One isoleucine on a strand of the target touches four CDR2 residues of the starting nanobody, making it the natural landmark of this site. The target is an NHL repeat containing protein-like protein from Bdelloidea, possibly just one domain of it. All structures and binding effects here are model predictions, and experiments could show something different.

Target: MPECRVTWTSRITQLAYPYGFTFDSSSNSLLIANAQTNNIVRWVLGASNWTLVIGSPTGSSGNTSTLLSHPIGITLDPMGNIYVADSQNHRIQFFFAGQSNGTTIAGVTGSPGTSQSQLNTPCWVIVDNQLNLYISDFSNNRVQFFSHS

Starting nanobody: QVQLVESGGGLVQAGGSLRLSCAVSGRTFNIIAIGWFRQAPGKEREFVAGILWVPGLTYVADSAKGRFTISRDNAKNSVYLQMDSLKPEDTALYYCAAKTKSGGDPILPASAYDYWGQGTQVTVSS

Backbone model:
Amino acid sequence: MPECRVTWTSRITQLAYPYGFTFDSSSNSLLIANAQTNNIVRWVLGASNWTLVIGSPTGSSGNTSTLLSHPIGITLDPMGNIYVADSQNHRIQFFFAGQSNGTTIAGVTGSPGTSQSQLNTPCWVIVDNQLNLYISDFSNNRVQFFSHS
Amino acid sequence: QVQLVESGGGLVQAGGSLRLSCAVSGRTFNIIAIGWFRQAPGKEREFVAGILWVPGLTYVADSAKGRFTISRDNAKNSVYLQMDSLKPEDTALYYCAAKTKSGGDPILPASAYDYWGQGTQVTVSS
């Protein structure tokens, strides 16, 4: 996997292998997926520090509803809900805006595979204006699509 | 406890359409997903389509993509399966099921669903 390191002028703002980010216009901020520290942080533009939003404050990985493992892709829907490609858990996690407790909406946690319900190392996730879900199912060489109702 | 009642099955000519309904009642606040499954004689029960209640995502089996659409009416606690371009191989007993326990596969295997309806027969004549 390619590595990218972003270093800020302050030691408390250092990112750890940031892969994906998305802009949250409601708070003028970025949501950033830190793959190595297994968390999502928010950086309000102009702030001197980021804040933890989802995942471990200590960088521990996990497969529970509050933990992540090597998150890469992140996106928002128009209501501010957060979608995370939780790559090493082979799942897409959904979080209501403001909540750190998530729900698996695609993939089978910890069980990579090629079936219609499984994912393998999903890298990216997009939500369109109709709330349809598109997933880069990276190690299966496919894009999965789920329509919204 | 959750109760599921299917309706709308019947006999239809190939190429025709049917709309199945699943009325959901009881302790509905715990519902994670509603799925439609079918079982033809001599075959295992198979997933047809499902809806993950939050955030409202729908899932359709490959055999039904482009032909079947799942939808919901939150006010009536009902889930619908619109079946178009029906084929004789769609003939089966169709079940509505509810998943109320988190974890595992969010939608696909029948073992993930803990409440089941009695089924409604769909018969497609050639």
């Amino acid at each position: 996997m390619p590595e990218c390191r972003v270093t800020w002028t302050s030691r408390i703002t250092q990112l750890a292998y940031p892969y994906g980010f998305t802009f949250d216009s409601s708070s003028n901020s970025l949501l950033i997926a830190n793959a190595q520290t297994n968390n999502i942080v928010r950086w309000v533009l102009g702030a001197s520090n980021w804040t933890l939003v989802i995942g471990s404050p200590t960088g521990s990985s996990g497969n529970t509803s509050t933990l992540l493992s090597h998150p890469i892709g992140i996106t928002l829907d128009p209501m501010g809900n957060i979608y995370v490609a939780d790559s090493q858990n082979h799942r897409i996690q959904f979080f209501f805006a403001g909540q750190s407790n998530g729900t698996t909406i695609a993939g089978v946690t910890g069980s990579p595979g090629t079936s219609q319900s499984q994912l393998n190392t999903p890298c990216w996730v997009i939500v369109d204006n109709q709330l349809n879900l598109y997933i880069s199912d990276f190690s299966n060489n496919r894009v999965q699509f789920f329509s919204h109702s | 406890q959750v109760q599921l009642v299917e309706s709308g099955g019947g006999l239809v000519q190939a190429g025709g359409s049917l709309r199945l309904s699943c009325a959901v009642s009881g302790r509905t606040f715990n519902i994670i997903a509603i799925g439609w499954f079918r079982q033809a004689p001599g075959k295992e029960r198979e997933f047809v389509a499902g809806i993950l209640w939050v955030p409202g995502l729908t899932y359709v089996a490959d055999s039904a993509k482009g032909r079947f659409t799942i939808s919901r009416d939150n006010a009536k606690n009902s889930v619908y399966l619109q079946m178009d371009s029906l084929k004789p191989e769609d003939t089966a007993l169709y079940y509505c099921a509810a998943k109320t326990k988190s974890g595992g596969d969010p939608i696909l295997p029948a073992s993930a669903y803990d409440y089941w309806g009695q089924g409604t027969q769909v018969t497609v004549s050639s």

Numbering runs sequentially along each chain rather than following an antibody scheme. The landmark is target Ile105, contacted by binder Leu52, Pro55, Leu57 and Tyr59. Binder Gly56 and Thr58 pair their backbones with target Ser149 and Ser147, while CDR3 reaches the loop holding target Gln116 and Ser117. Every mutation is in the binder, and each mutant is built on and compared with the baseline, the best design so far.

The calculations indicate that V54I, L57K and L108T together disfavor complex formation, and they give no reliable pose. In the baseline, binder Val54 rests on target Phe94 and Phe96, binder Leu57 on target Ile105, Leu133 and Phe146, and binder Leu108 on target Gln116 and Ser117. A charged lysine in the greasy patch is a plausible culprit, though it is not tested alone.

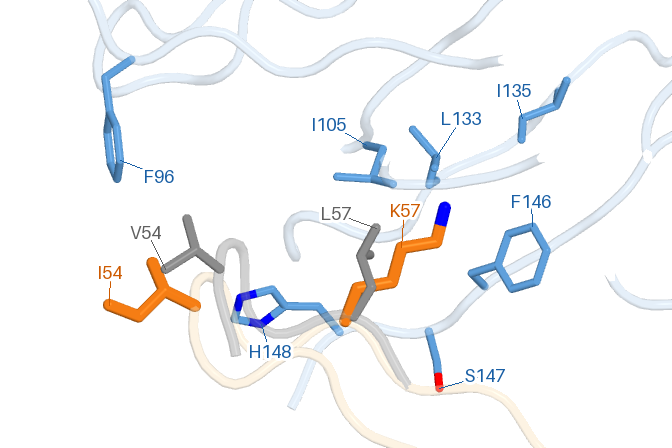
V54I and L57K laid onto the baseline pose, with old side chains gray, new ones orange, and target residues including Phe96, Ile105 and Phe146 blue. Dashes in these pictures mark polar contacts in a single prediction; the discussion ignores those that don't recur across predictions.

P106I, L108T and S111E, all in CDR3, are predicted to disfavor binding. Binder Pro106 only grazes target residues 104 to 107, and binder Ser111 has no lasting contact. Losing proline's rigidity or shortening the side chain at binder position 108 could matter, but the complex is too uncertain to tell.

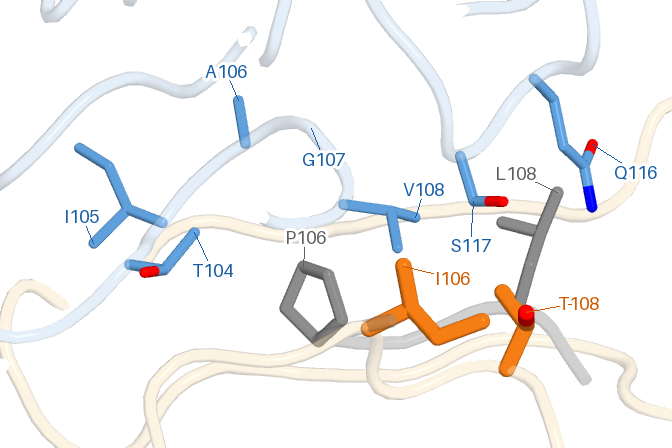
P106I and L108T with target Thr104, Ile105, Gln116 and Ser117.

With T58V, binding is expected to increase. Binder Thr58 hydrogen-bonds to target Ser147 through both backbone and side chain. Valine, nearly the same shape, keeps the backbone pairing and lies against target Ser147 and Ser149. Binder Tyr59 also gains contact with target Ser117, and binder Arg72 with target Ser149. The hydroxyl seems dispensable, and valine's liking for strand geometry may help. T58V joins the baseline.

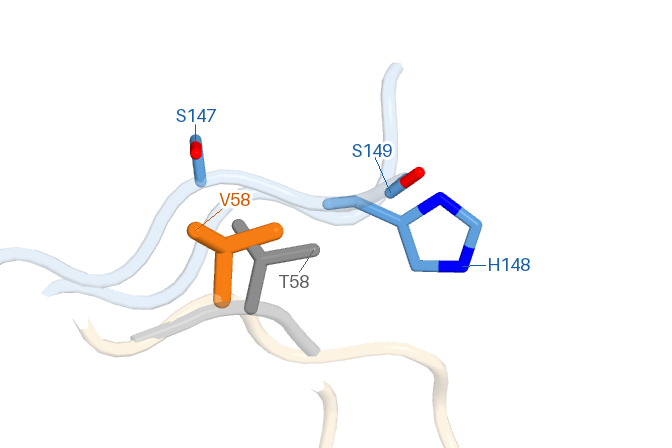
T58V beside target Ser147, His148 and Ser149.

Grafting L108F onto the baseline greatly loosens its predicted grip. Binder Leu108 sits against target Gln116 and Ser117, whereas the phenylalanine mutant has no dependable pose. The contacts offer no reason, and the result applies to this particular background.

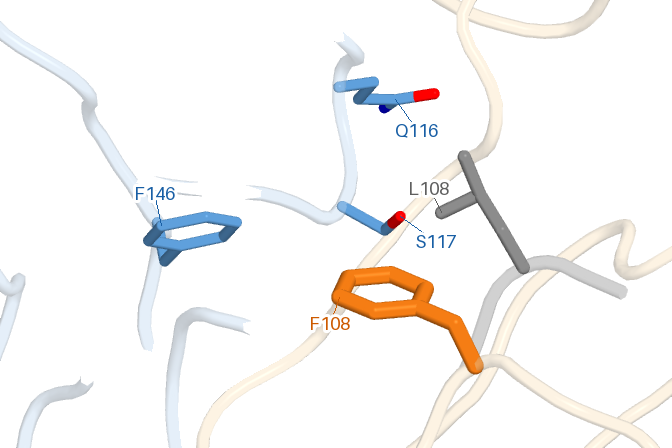
L108F near target Gln116, Ser117 and Phe146.

Binding-wise, the mutant combining V54T, P55I, L57Y and L108F is predicted to be improved. Binder Tyr57 keeps leucine's contacts with target Ile105, Leu133 and Phe146 and adds target Tyr83, Leu131 and His148. It also hydrogen-bonds to target Tyr83 and the backbone of target Leu131, so both ring and polar tip find partners. Binder Ile55 retains proline's contacts and extends to target Phe96 and Thr103, while binder Thr54 keeps target Phe96 but gives up Phe94.

Binder Phe108 touches the same two residues as leucine and is evidently tolerated in this company. Elsewhere, binder Pro106 picks up target Val108, and the contacts that binder Tyr59 and Arg72 gained with T58V disappear. The fuller coverage of the hydrophobic patch probably helps, but no single mutation can take the credit. All four are carried forward.

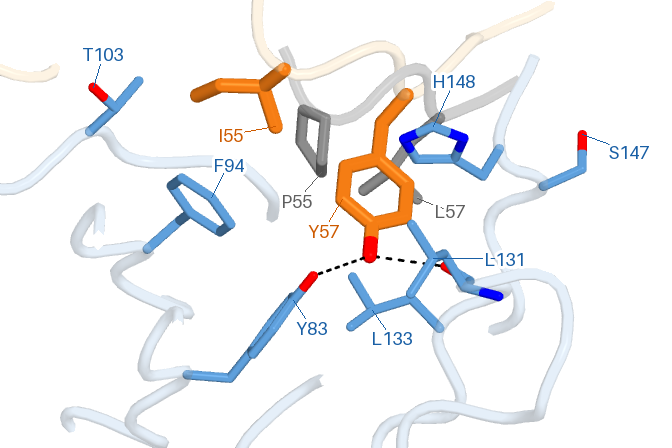
L57Y and P55I among target Tyr83, Phe94, Thr103, Leu131 and His148.

The combination of I51E, Y57I, V58F and G104A appears strongly detrimental to predicted binding and leaves no trustworthy pose. Binder Ile51 and Gly104 only skim the target. Isoleucine cannot make the hydrogen bonds of binder Tyr57, and phenylalanine might crowd the pairing between binder position 58 and target Ser147, but these effects cannot be separated.

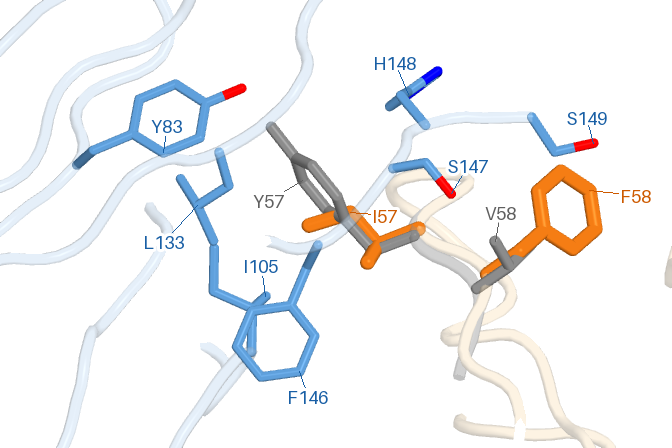
Y57I and V58F laid onto the baseline pose, near target Tyr83, Phe146 and Ser147.

The calculations indicate that L52Y strongly disfavors complex formation. Binder Leu52 rests on target Ile105. Tyrosine keeps that contact, adds target Thr103 and hydrogen-bonds to the backbone of target Thr104, and binder Tyr59 now presses on target Ile105 too. However, binder Tyr57 loses target Phe146. The larger ring may nudge CDR2 out of its best fit, so added contacts need not mean a better design.

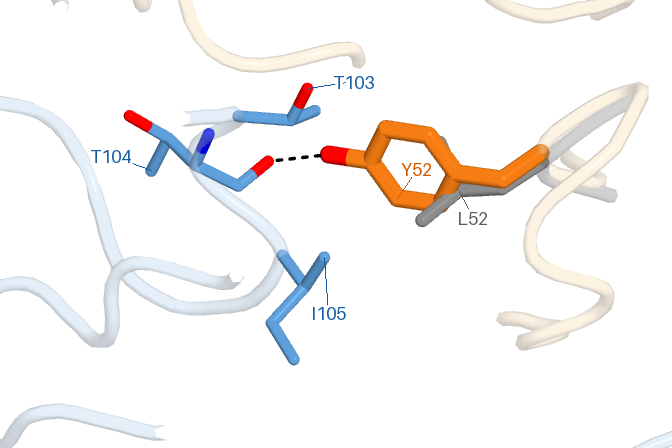
L52Y against target Thr103, Thr104 and Ile105.

Y59H, within CDR2, is predicted to disfavor binding. Like tyrosine, histidine hydrogen-bonds to the backbone of target Ile105 and touches target Phe146. The losses fall on its neighbors: binder Thr54 leaves target Phe96, binder Tyr57 leaves target Phe146, and binder Val58 leaves target Ser149. Perhaps the shorter side chain makes the loop shift to keep its hydrogen bond.

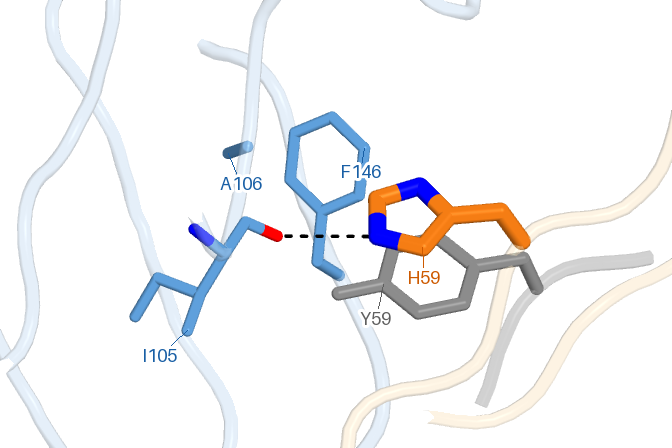
Y59H with target Ile105, Ala106 and Phe146.

Once P109R is introduced, binding is expected to decrease. Neither residue at this CDR3 position holds a steady contact with the target. Binder Phe108 gains target Val108, but binder Tyr57 loses target Leu131 and Phe146, and binder Asp62 loses a backbone hydrogen bond to target Gln116. The proline may work indirectly by holding the loop in shape.

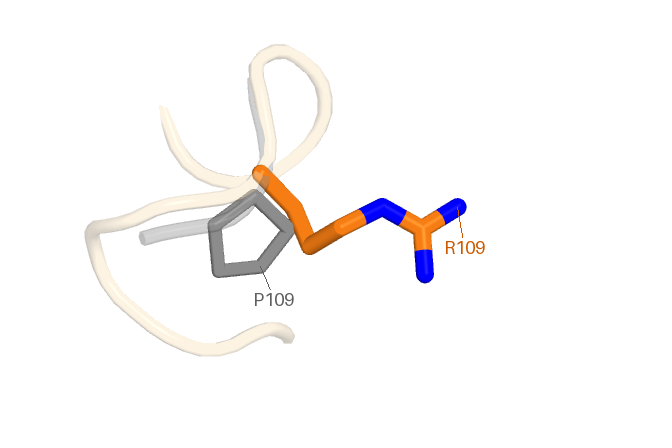
P109R, with no target residue close enough to be drawn.

Putting Y57F into the baseline sharply loosens its predicted grip, and no convincing pose remains. Only the hydroxyl of binder Tyr57 is removed. That suggests the hydrogen bonds to target Tyr83 and the Leu131 backbone matter a great deal, and that the ring alone is not enough.

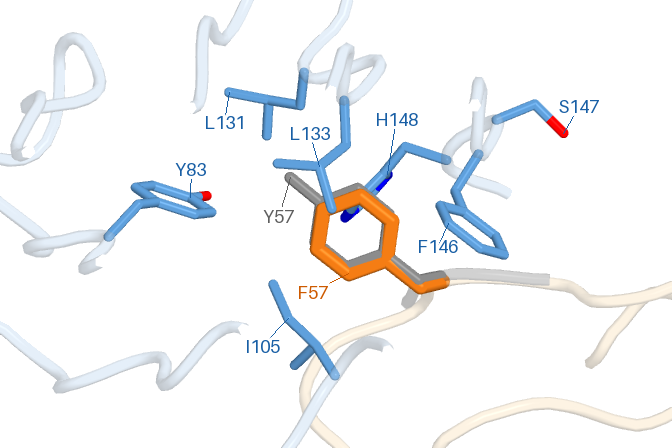
Y57F surrounded by target Tyr83, Ile105, Leu131, Leu133 and Phe146.

As for Y57L, predicted binding is severely impaired, with no settled pose. Leucine reaches target Ile105, Leu133 and Phe146 in the starting design, but it lacks tyrosine's length and hydroxyl. Since earlier baselines manage with leucine, the mutations that arrived alongside binder Tyr57 seem to depend on it.

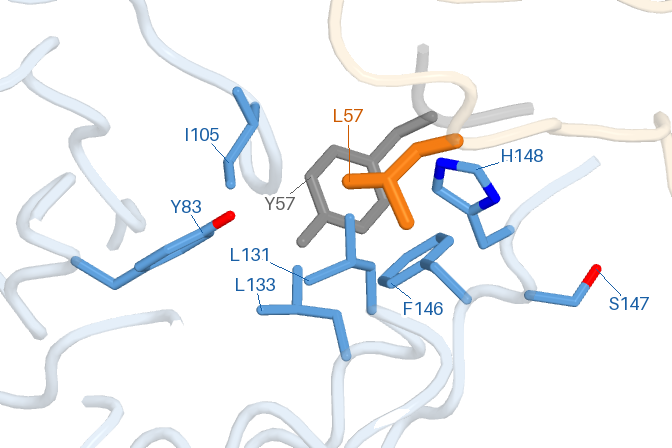
Y57L with target Tyr83, Ile105, Leu133 and Phe146.

The set L52V, Y57W, G104Y and F108S appears highly detrimental in the model, which cannot place the binder reliably. Smaller side chains at binder positions 52 and 108 could lose touch with target Ile105 and the Gln116 loop. Tryptophan is bulkier than tyrosine and puts its hydrogen-bond donor elsewhere, while tyrosine at binder position 104 restricts a flexible spot. Any of these could contribute.

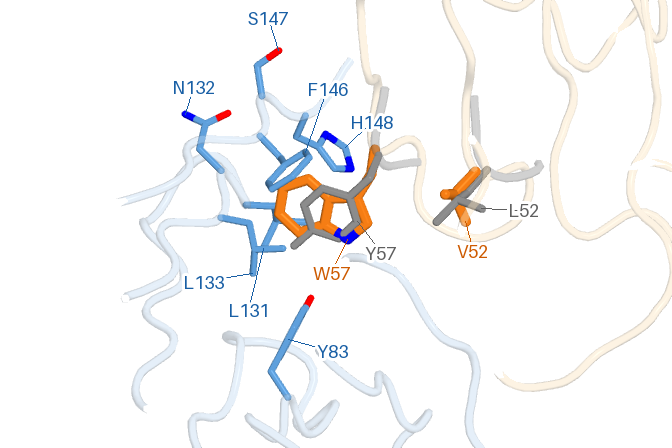
Y57W and L52V, with target Tyr83, Leu131, Leu133 and Phe146.

By the calculations, T54V, Y57K, V58S and P106I together heavily disfavor complex formation, leaving the pose unresolved. Lysine would bring a charge to the mostly nonpolar surroundings of binder Tyr57, and serine offers less surface to target Ser147 than valine does. The mutations at binder positions 54 and 106 also alter residues touching target Phe96 and Val108, so the cause stays open.

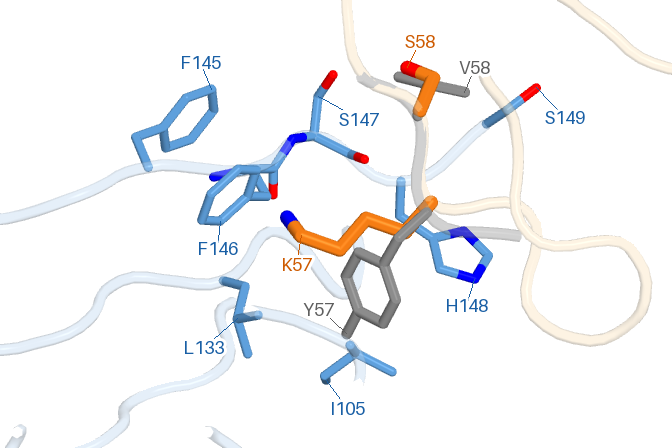
Y57K and V58S laid onto the baseline pose, near target Leu133, Phe146 and Ser147.

L52Y, G104L and I107L in the binding loops are predicted to strongly disfavor binding. Binder Leu104 reaches target Asn63 and Thr109, where glycine only brushes target Thr104 and Thr109, and binder position 107 has no steady contact either way. Binder Tyr52 makes the same contacts as in the single mutant, and binder Tyr57 again loses target Phe146. L52Y could explain the drop by itself, so this says little about the other two.

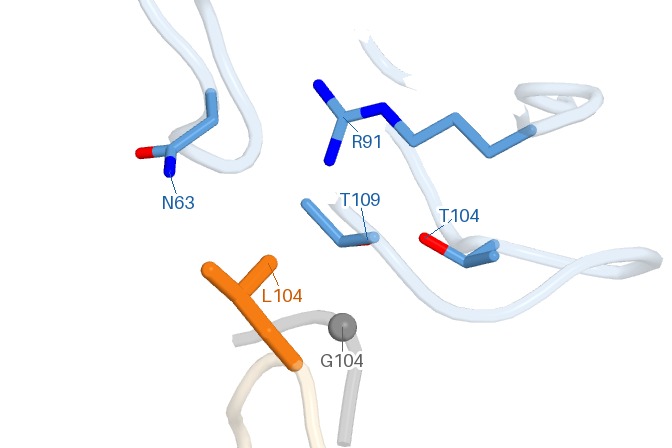
G104L near target Asn63, Arg91, Thr104 and Thr109.

For Y57H, binding is expected to fall steeply, and the model finds no firm pose. Histidine is aromatic and can hydrogen-bond, but it is probably too short to reach target Tyr83 and the Leu131 backbone as tyrosine does.

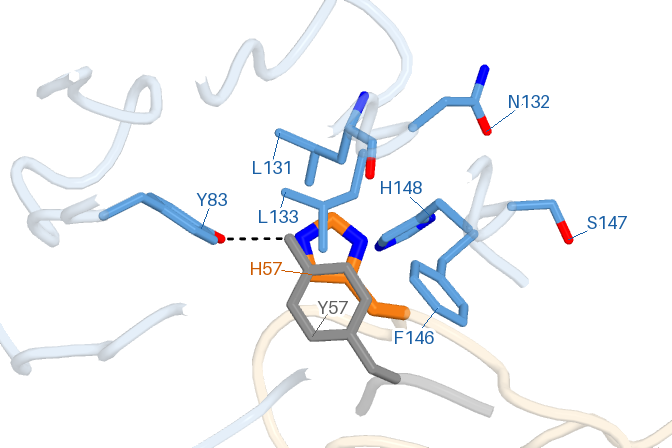
Y57H with target Tyr83, Leu131, Phe146 and His148.

Grafting on I55P, Y57K, V58A and F108T greatly weakens the predicted grip, with no credible pose. Proline would presumably give up the reach of binder Ile55 to target Phe96 and Thr103. Lysine replaces the well-connected binder Tyr57, and the other two mutations shrink side chains facing target Ser147 and Gln116. Blame cannot be divided among them.

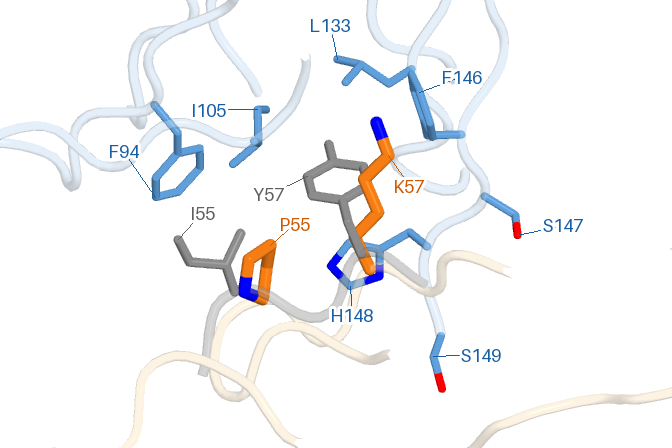
Y57K and I55P laid onto the baseline pose, near target Phe94, Ile105 and Phe146.

Binding-wise, the N30S mutant is predicted to be essentially unchanged. This CDR1 position makes no lasting contact as either asparagine or serine. Binder Tyr57 stops resting against target Leu131, at no evident cost. The baseline keeps its asparagine.

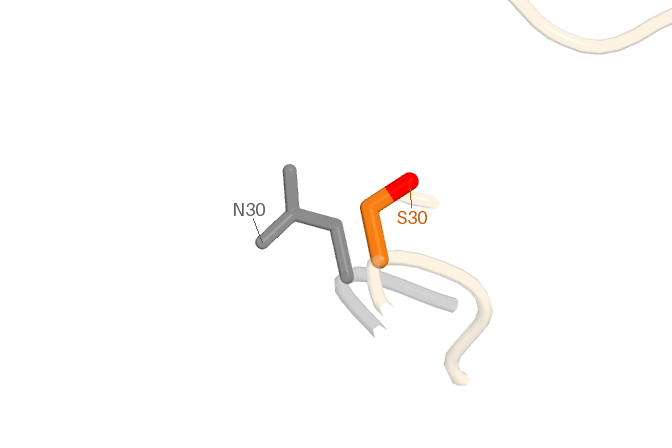
N30S, with no target residue near enough to be shown.

The combination of K99G, G104L and A112G appears beneficial to predicted binding. Binder Leu104 now lies against target Thr64, in place of glycine's glancing contacts. Binder Asp105 gains contact with target Val108 and hydrogen-bonds to both the side chain and backbone of target Thr109, while binder Pro106 lets go of target Val108. Binder positions 99 and 112 have no steady contact before or after, so the new glycines may let CDR3 settle differently, though their contribution is not isolated. All three are kept.

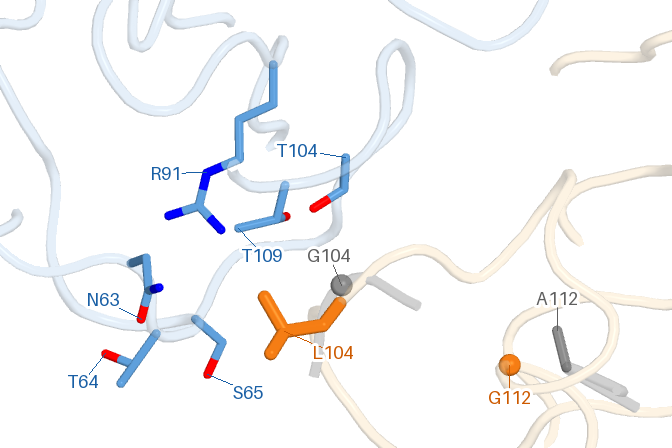
G104L and A112G, with target Asn63, Thr64, Thr104 and Thr109.

That mutant is the best overall, carrying V54T, P55I, L57Y, T58V, K99G, G104L, L108F and A112G. It is predicted to bind far better than the starting design, with a confidently modelled interface.

Final nanobody: QVQLVESGGGLVQAGGSLRLSCAVSGRTFNIIAIGWFRQAPGKEREFVAGILWTIGYVYVADSAKGRFTISRDNAKNSVYLQMDSLKPEDTALYYCAAGTKSGLDPIFPASGYDYWGQGTQVTVSS

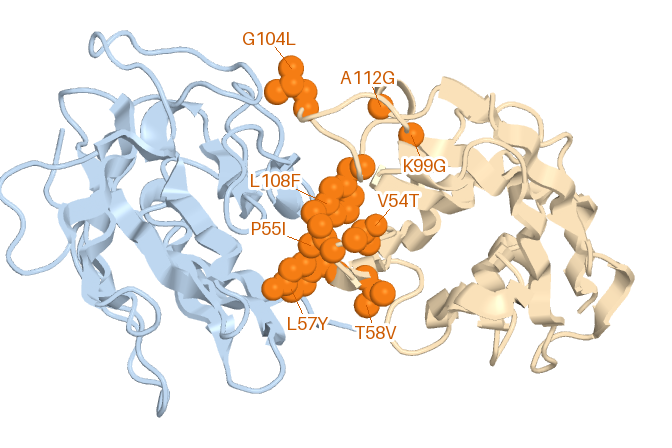
The whole final complex, with the target pale blue, the binder pale orange and side chains that differ from the start as orange spheres.

The predictions favor a binder whose CDR2 covers the hydrophobic patch of target Phe94, Phe96, Ile105, Leu133 and Phe146 while pairing its backbone with target Ser147 to Ser149. The clearest preference is tyrosine at binder position 57, with its ring on the patch and its hydroxyl reaching target Tyr83 and the Leu131 backbone. Around it, the model prefers leucine to tyrosine at binder position 52, valine to threonine at 58, and tyrosine to histidine at 59. Binder Thr54 and Ile55 suit the target's Phe96 side of the patch, although their support comes from a combined mutant.

In CDR3, the favored arrangement has binder Leu104 on target Thr64, binder Asp105 hydrogen-bonding to target Thr109, and a hydrophobic residue at binder position 108 against target Gln116 and Ser117. Phenylalanine works there only alongside the CDR2 mutations it arrived with. The predictions argue against replacing binder Tyr57, even with close relatives, putting a bulky ring at binder position 52, or trading binder Pro109 for arginine, even though that proline has no steady contact with the target.